Substitutions in a minibinder against a Lactobacillales head-tail connector protein

The target is the head-tail connector protein from Lactobacillales.

Target sequence: MLRPDVVQQLKARMRISHDSEDEYLDSLITASFAYLKRRCGDFSIDDIDENYVGKELVLERAKYTYEGNLEYFDENYQMMIHALSFDLGVEANEETL

Starting binder sequence: DDDDDRRFQQIMRELSKLFRQWLAAMKAGDLDGASRIVDALSEYLSSATGISPELADHLRRVIDRLRAQVEARRAA

Every structure and outcome described here is computed, and none rests on a binding measurement.

The first mutant changes binder Asp2 to Gln in helix 1, and Glu54 to Ala and Val62 to Met in helix 3. Asp2 forms a salt bridge with target Arg15, Glu54 lies against target Tyr52, and Val62 rests on target Met79 and Ala83. The model predicts essentially unaltered binding, so the starting design remains the current lead. Gln2 and Ala54 only graze their partners, while Met62 additionally reaches target His82 and binder Ile63 settles against Met79. Losses and gains may cancel, or all may be minor.

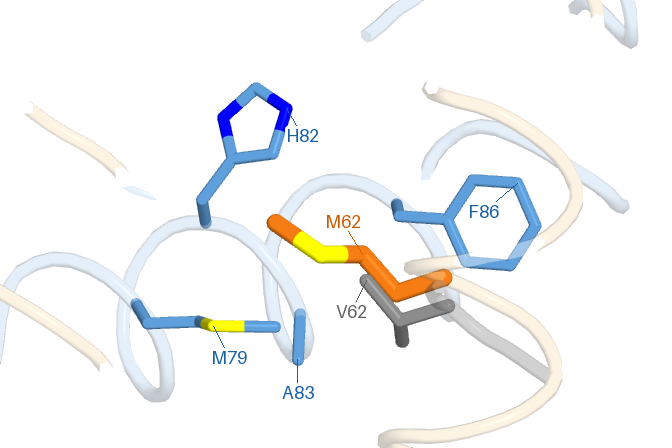
Val62 to Met beside target Met79, His82, Ala83 and Phe86, with the old side chain gray, the new one orange and target residues blue. Here and below, any dashes link polar atoms that lie close in one sampled model; some don't hold up in repeat predictions, and the text doesn't count them.

Binder Arg20, in helix 1, is changed to Gly. The arginine hydrogen-bonds to the backbone of target Glu75 and to Gln78, which it also lies along. Predicted binding falls relative to the current lead. Glycine loses these hydrogen bonds and hardly meets Gln78, and its flexibility may also weaken the helix.

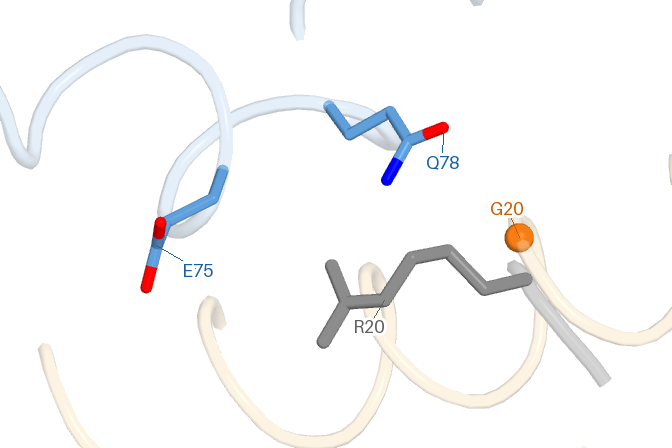
Arg20 to Gly, with target Glu75 and Gln78.

Next comes Ile63 to Tyr, at a binder helix 3 position that only brushes target Met79. This mutant appears, in the model, to bind far less tightly. The tyrosine does pack against Met79, so the contacts do not explain the loss; a large ring may be hard to accommodate among the binder's own helices.

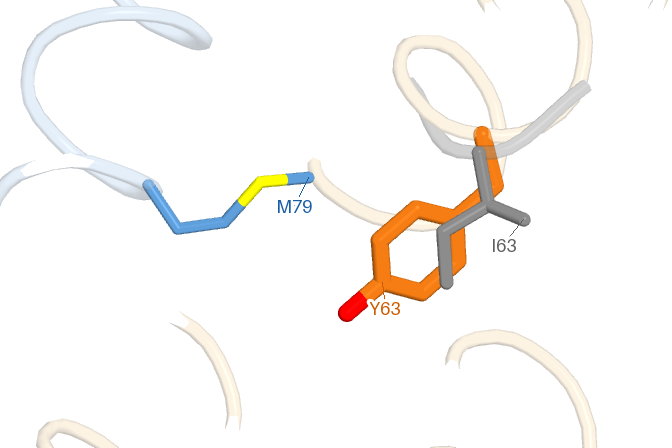
Ile63 to Tyr, with target Met79.

Leu41 to Met alters a residue in binder helix 2 that has no stable contact with the target. The calculation gives impaired binding. Met41 just reaches target Met79, while binder Leu55 loses its contact with target Met80. The effect may be indirect, passed on through the packing of the binder.

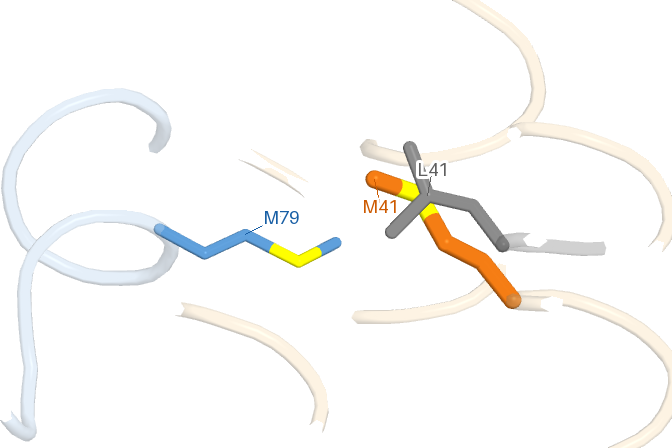
Leu41 to Met, with target Met79.

Binder Asp5, near the start of helix 1 and salt-bridged to target Arg15 and Lys63, is changed to Arg. Computed binding goes up, and this mutant becomes the current lead. Arg5 forms a salt bridge with target Glu56, although it comes close to the like charge of target Arg13. Binder Asp1 loses its backbone hydrogen bond to Arg15, and binder Gln9 parts from target Tyr64. The target offers both charges here, and reaching an acidic residue with a long side chain seems to outweigh these costs.

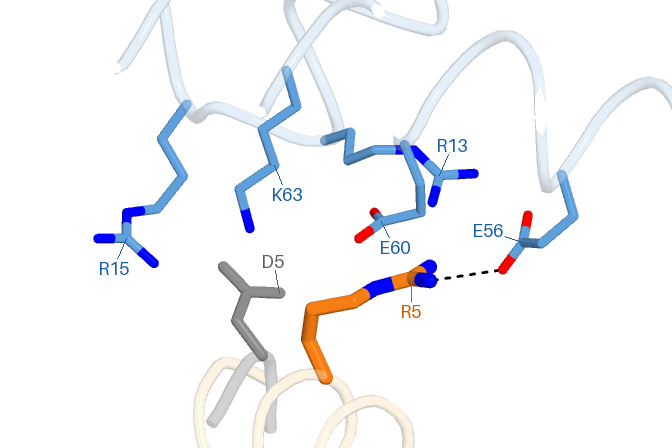
Asp5 to Arg, with target Arg13, Arg15, Glu56, Glu60 and Lys63.

On the Arg5 background, Met12 to Gln replaces a binder helix 1 side chain that nestles against target Tyr77 and Met80. The binder is predicted to hold the target less tightly. Gln12 touches the same residues, and binder Arg5 now leans on target Arg13. A polar amide is probably a poorer match than methionine for this hydrophobic surface.

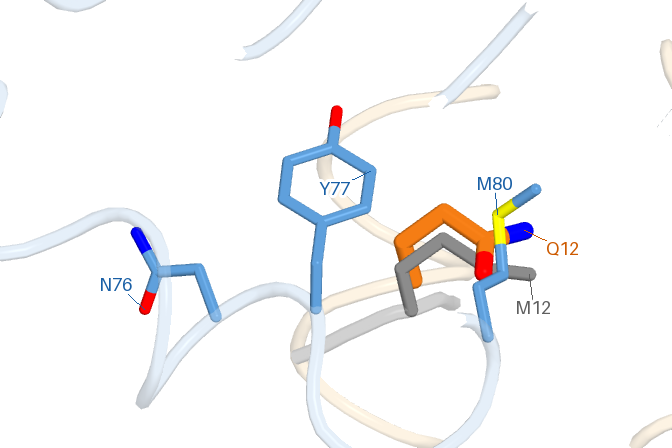
Met12 to Gln, with target Asn76, Tyr77 and Met80.

Binder Arg20 is now changed to Asn. In the current lead it hydrogen-bonds to the backbone of target Glu75 and lies along Gln78. The model reports impaired binding. Asn20 preserves both interactions, and binder Trp22 gains contact with target Leu97, but binder Leu55 comes away from target Met80. The local contacts offer no explanation, though arginine's length, charge or greater helix propensity could matter.

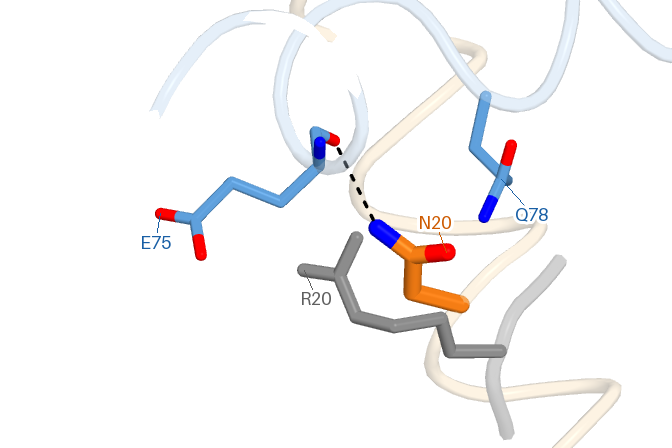
Arg20 to Asn, with target Glu75 and Gln78.

Val62 to Gln alters a binder residue that now sits against target Met79, Ala83 and Phe86. Predicted binding is about level with the current lead, which is retained. Gln62 keeps Met79 and Ala83, gives up Phe86 and hydrogen-bonds to target His82, while binder Ile63 closes on Met79. Together with the earlier methionine, this suggests a tolerant position.

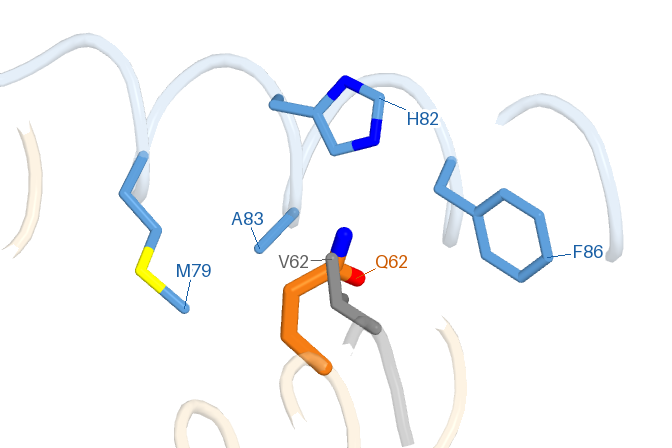
Val62 to Gln, with target Met79, His82, Ala83 and Phe86.

Arg20 to Glu reverses the charge of the binder residue that meets target Gln78 and the Glu75 backbone. In the model, this binder appears to bind less tightly. Glu20 lies against Gln78 and hydrogen-bonds to it, but the bond to Glu75 is gone, as is the contact of binder Leu55 with target Met80. A carboxylate cannot donate a hydrogen bond to a backbone carbonyl, which may contribute, although asparagine keeps the Glu75 bond and also falls short.

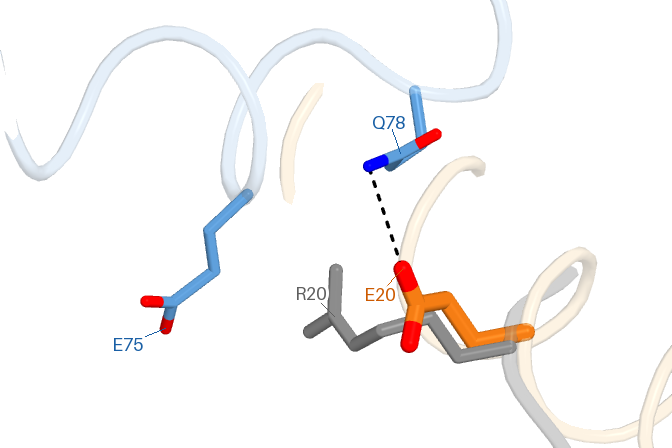
Arg20 to Glu, with target Glu75 and Gln78.

The next mutant combines Met12 to Gln, Phe19 to Asn and Leu41 to Met in the binder. Met12 contacts target Tyr77 and Met80, Phe19 in helix 1 covers target Gln78, Met79 and His82, and Leu41 makes no lasting target contact. The prediction is severely impaired binding. Gln12 keeps its partners, Met41 stays off the target, and Asn19 touches Met79 and hydrogen-bonds to His82. The binder shifts, however: its Ser16 loses a hydrogen bond to the target Asn76 backbone, and its Arg20 lets go of Glu75 and Gln78. Losing the ring plausibly contributes, but the other substitutions have each been unfavorable alone, so the cost cannot be assigned to one.

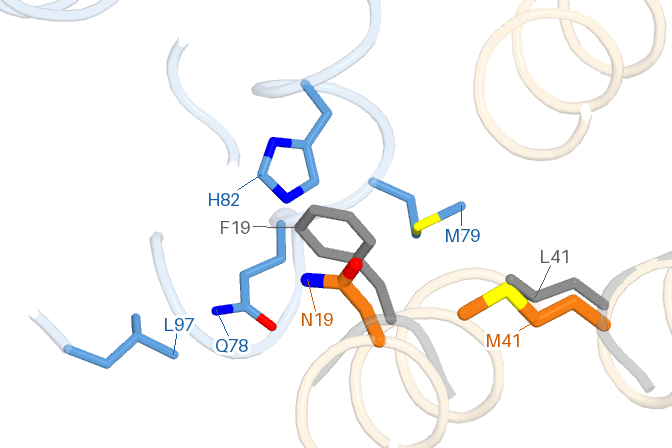
Phe19 to Asn and Leu41 to Met, with target Gln78, Met79, His82 and Leu97.

Binder Leu55, in helix 3 and in contact with target Tyr52 and Met80, is shortened to Ala. Computed binding drops sharply against the current lead. Ala55 loses Met80 and scarcely reaches Tyr52; binder His58 gains contact with Tyr52, and binder Val62 leaves target Phe86. Leucine probably fills a hydrophobic space that a methyl group cannot, helping to seat the helix.

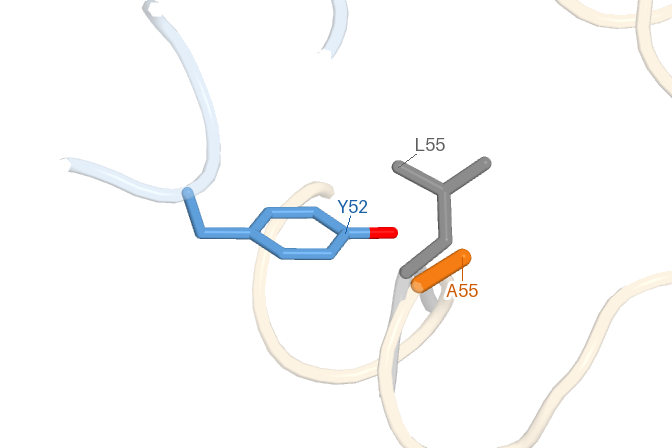
Leu55 to Ala beside target Tyr52, with the old binder superimposed on the new pose.

Phe19 to Lys replaces only the binder ring that covers target Gln78, Met79 and His82. The binder is expected to bind far less tightly. The model finds no reliable placement for it, so new contacts cannot be described. A flexible, charged chain is presumably a poor substitute for a broad nonpolar face.

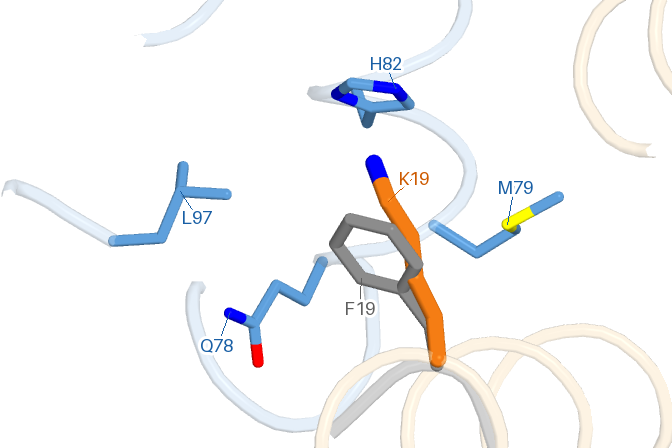
Phe19 to Lys, with the mutant superimposed on the earlier design's pose beside target Gln78, Met79, His82 and Leu97.

Met12 to Asp puts a short acidic side chain where the binder meets target Tyr77 and Met80. The calculation indicates greatly impaired binding, and again the arrangement of the complex is uncertain. Removing a carboxylate from water to face nonpolar groups is costly, which could explain why aspartate fares worse than neutral glutamine.

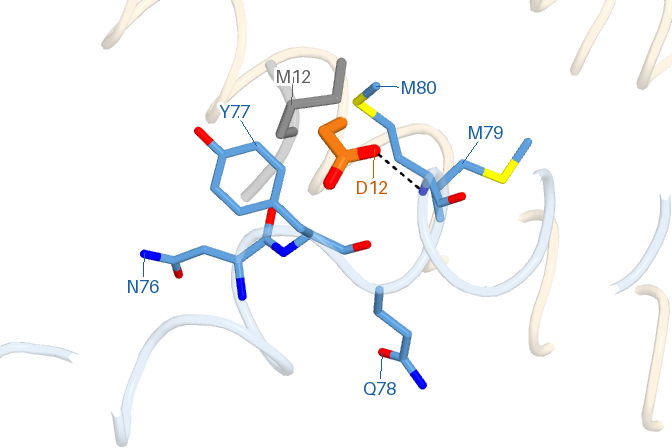
Met12 to Asp, with target Asn76, Tyr77, Gln78, Met79 and Met80.

Another mutant joins Gln9 to Glu, Met12 to Gln and Val62 to Gly in the binder. Gln9, in helix 1, hydrogen-bonds to target Glu60; Met12 rests on target Tyr77 and Met80, and Val62 on target Met79, Ala83 and Phe86. Predicted binding rises, and all three substitutions pass into the current lead. Glu9 forms a salt bridge with target Lys63 despite the nearby like charge of Glu60, Gln12 keeps its partners, and Gly62 makes only faint contact with Met79 and Ala83. Binder Ser52 and Glu54 now meet target Tyr52, and binder His58 hydrogen-bonds to the target Leu84 backbone. The salt bridge or a reseating of helix 3 may be responsible, but neither is isolated. Gln12, unfavorable alone, may simply be carried along.

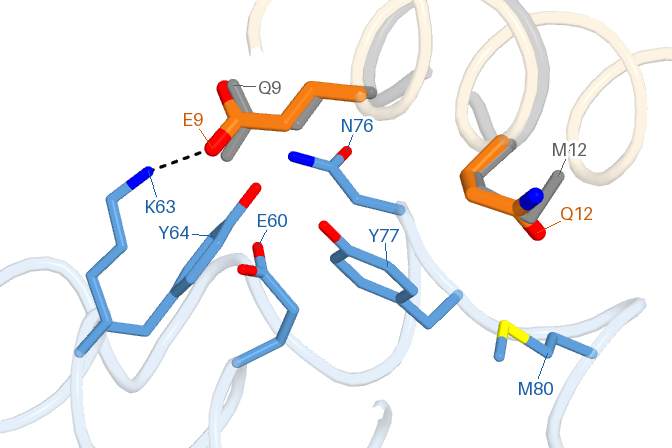
Gln9 to Glu and Met12 to Gln, with target Glu60, Lys63, Tyr64, Asn76, Tyr77 and Met80.

Binder His58, in helix 3, is then changed to Val. The histidine contacts target Val53, Ala83, Leu84 and Asp87, hydrogen-bonding to Asp87 and the Leu84 backbone. The modelled binder appears to bind more tightly, and it becomes the current lead. Val58 stays against Val53, Ala83 and Asp87 without those hydrogen bonds. Elsewhere, binder Phe8 leaves target Glu60, and binder Ser52 loses a hydrogen bond to target Tyr52. A compact nonpolar group probably suits this largely aliphatic patch better than a polar ring that must shed water to fit.

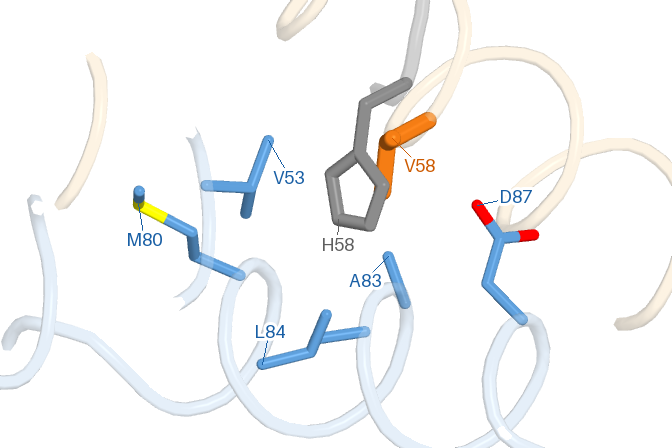
His58 to Val, with target Val53, Met80, Ala83, Leu84 and Asp87.

Binder Ser52, in the loop before helix 3 and touching target Tyr52, is changed to Tyr. The model gives practically unaltered binding, and the serine is kept. The new ring also lies against target Tyr52, while binder Val58 loses contact with target Asp87. Extra aromatic surface seems to bring no net benefit here.

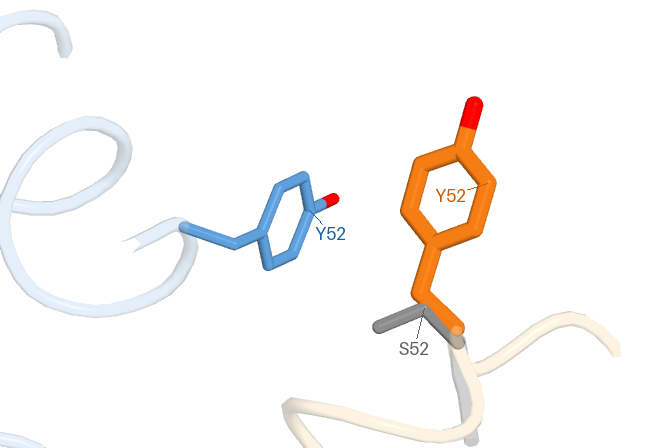
Binder Ser52 to Tyr, with target Tyr52.

The best design overall carries Asp5 to Arg, Gln9 to Glu, Met12 to Gln, His58 to Val and Val62 to Gly. It is predicted to bind far better than the starting design, with a confidently modelled interface.

Final binder sequence: DDDDRRRFEQIQRELSKLFRQWLAAMKAGDLDGASRIVDALSEYLSSATGISPELADVLRRGIDRLRAQVEARRAA

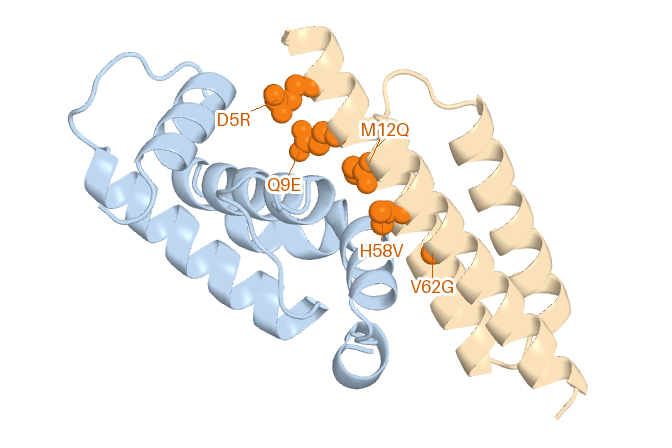
The final complex, with the target pale blue, the binder pale orange and the side chains that differ from the start as orange spheres.

The predictions favor a binder that covers the target helix around Tyr77, Met79, Met80 and Ala83 with well-fitted, mostly nonpolar side chains from helices 1 and 3. Binder Phe19 over target Gln78, Met79 and His82, and binder Leu55 against target Met80, appear central, and a compact valine is preferred to histidine at position 58. Position 12 favors methionine in a direct comparison, although the best design accommodates glutamine.

Around this center, the predictions favor binder Arg20, reaching target Glu75 and Gln78, over every replacement tried. Binder Ser16, never varied, hydrogen-bonds to the neighboring target backbone. Arginine is preferred to aspartate at position 5, and in the final model it pairs with target Glu60. Glu9, by then hydrogen-bonded to target Tyr64, is supported only as part of a combination. Binder positions 52 and 62 seem permissive. The changes to avoid, on these predictions, are aspartate at position 12, lysine at 19, a shortened side chain at 55, tyrosine at 63 and methionine in place of Leu41.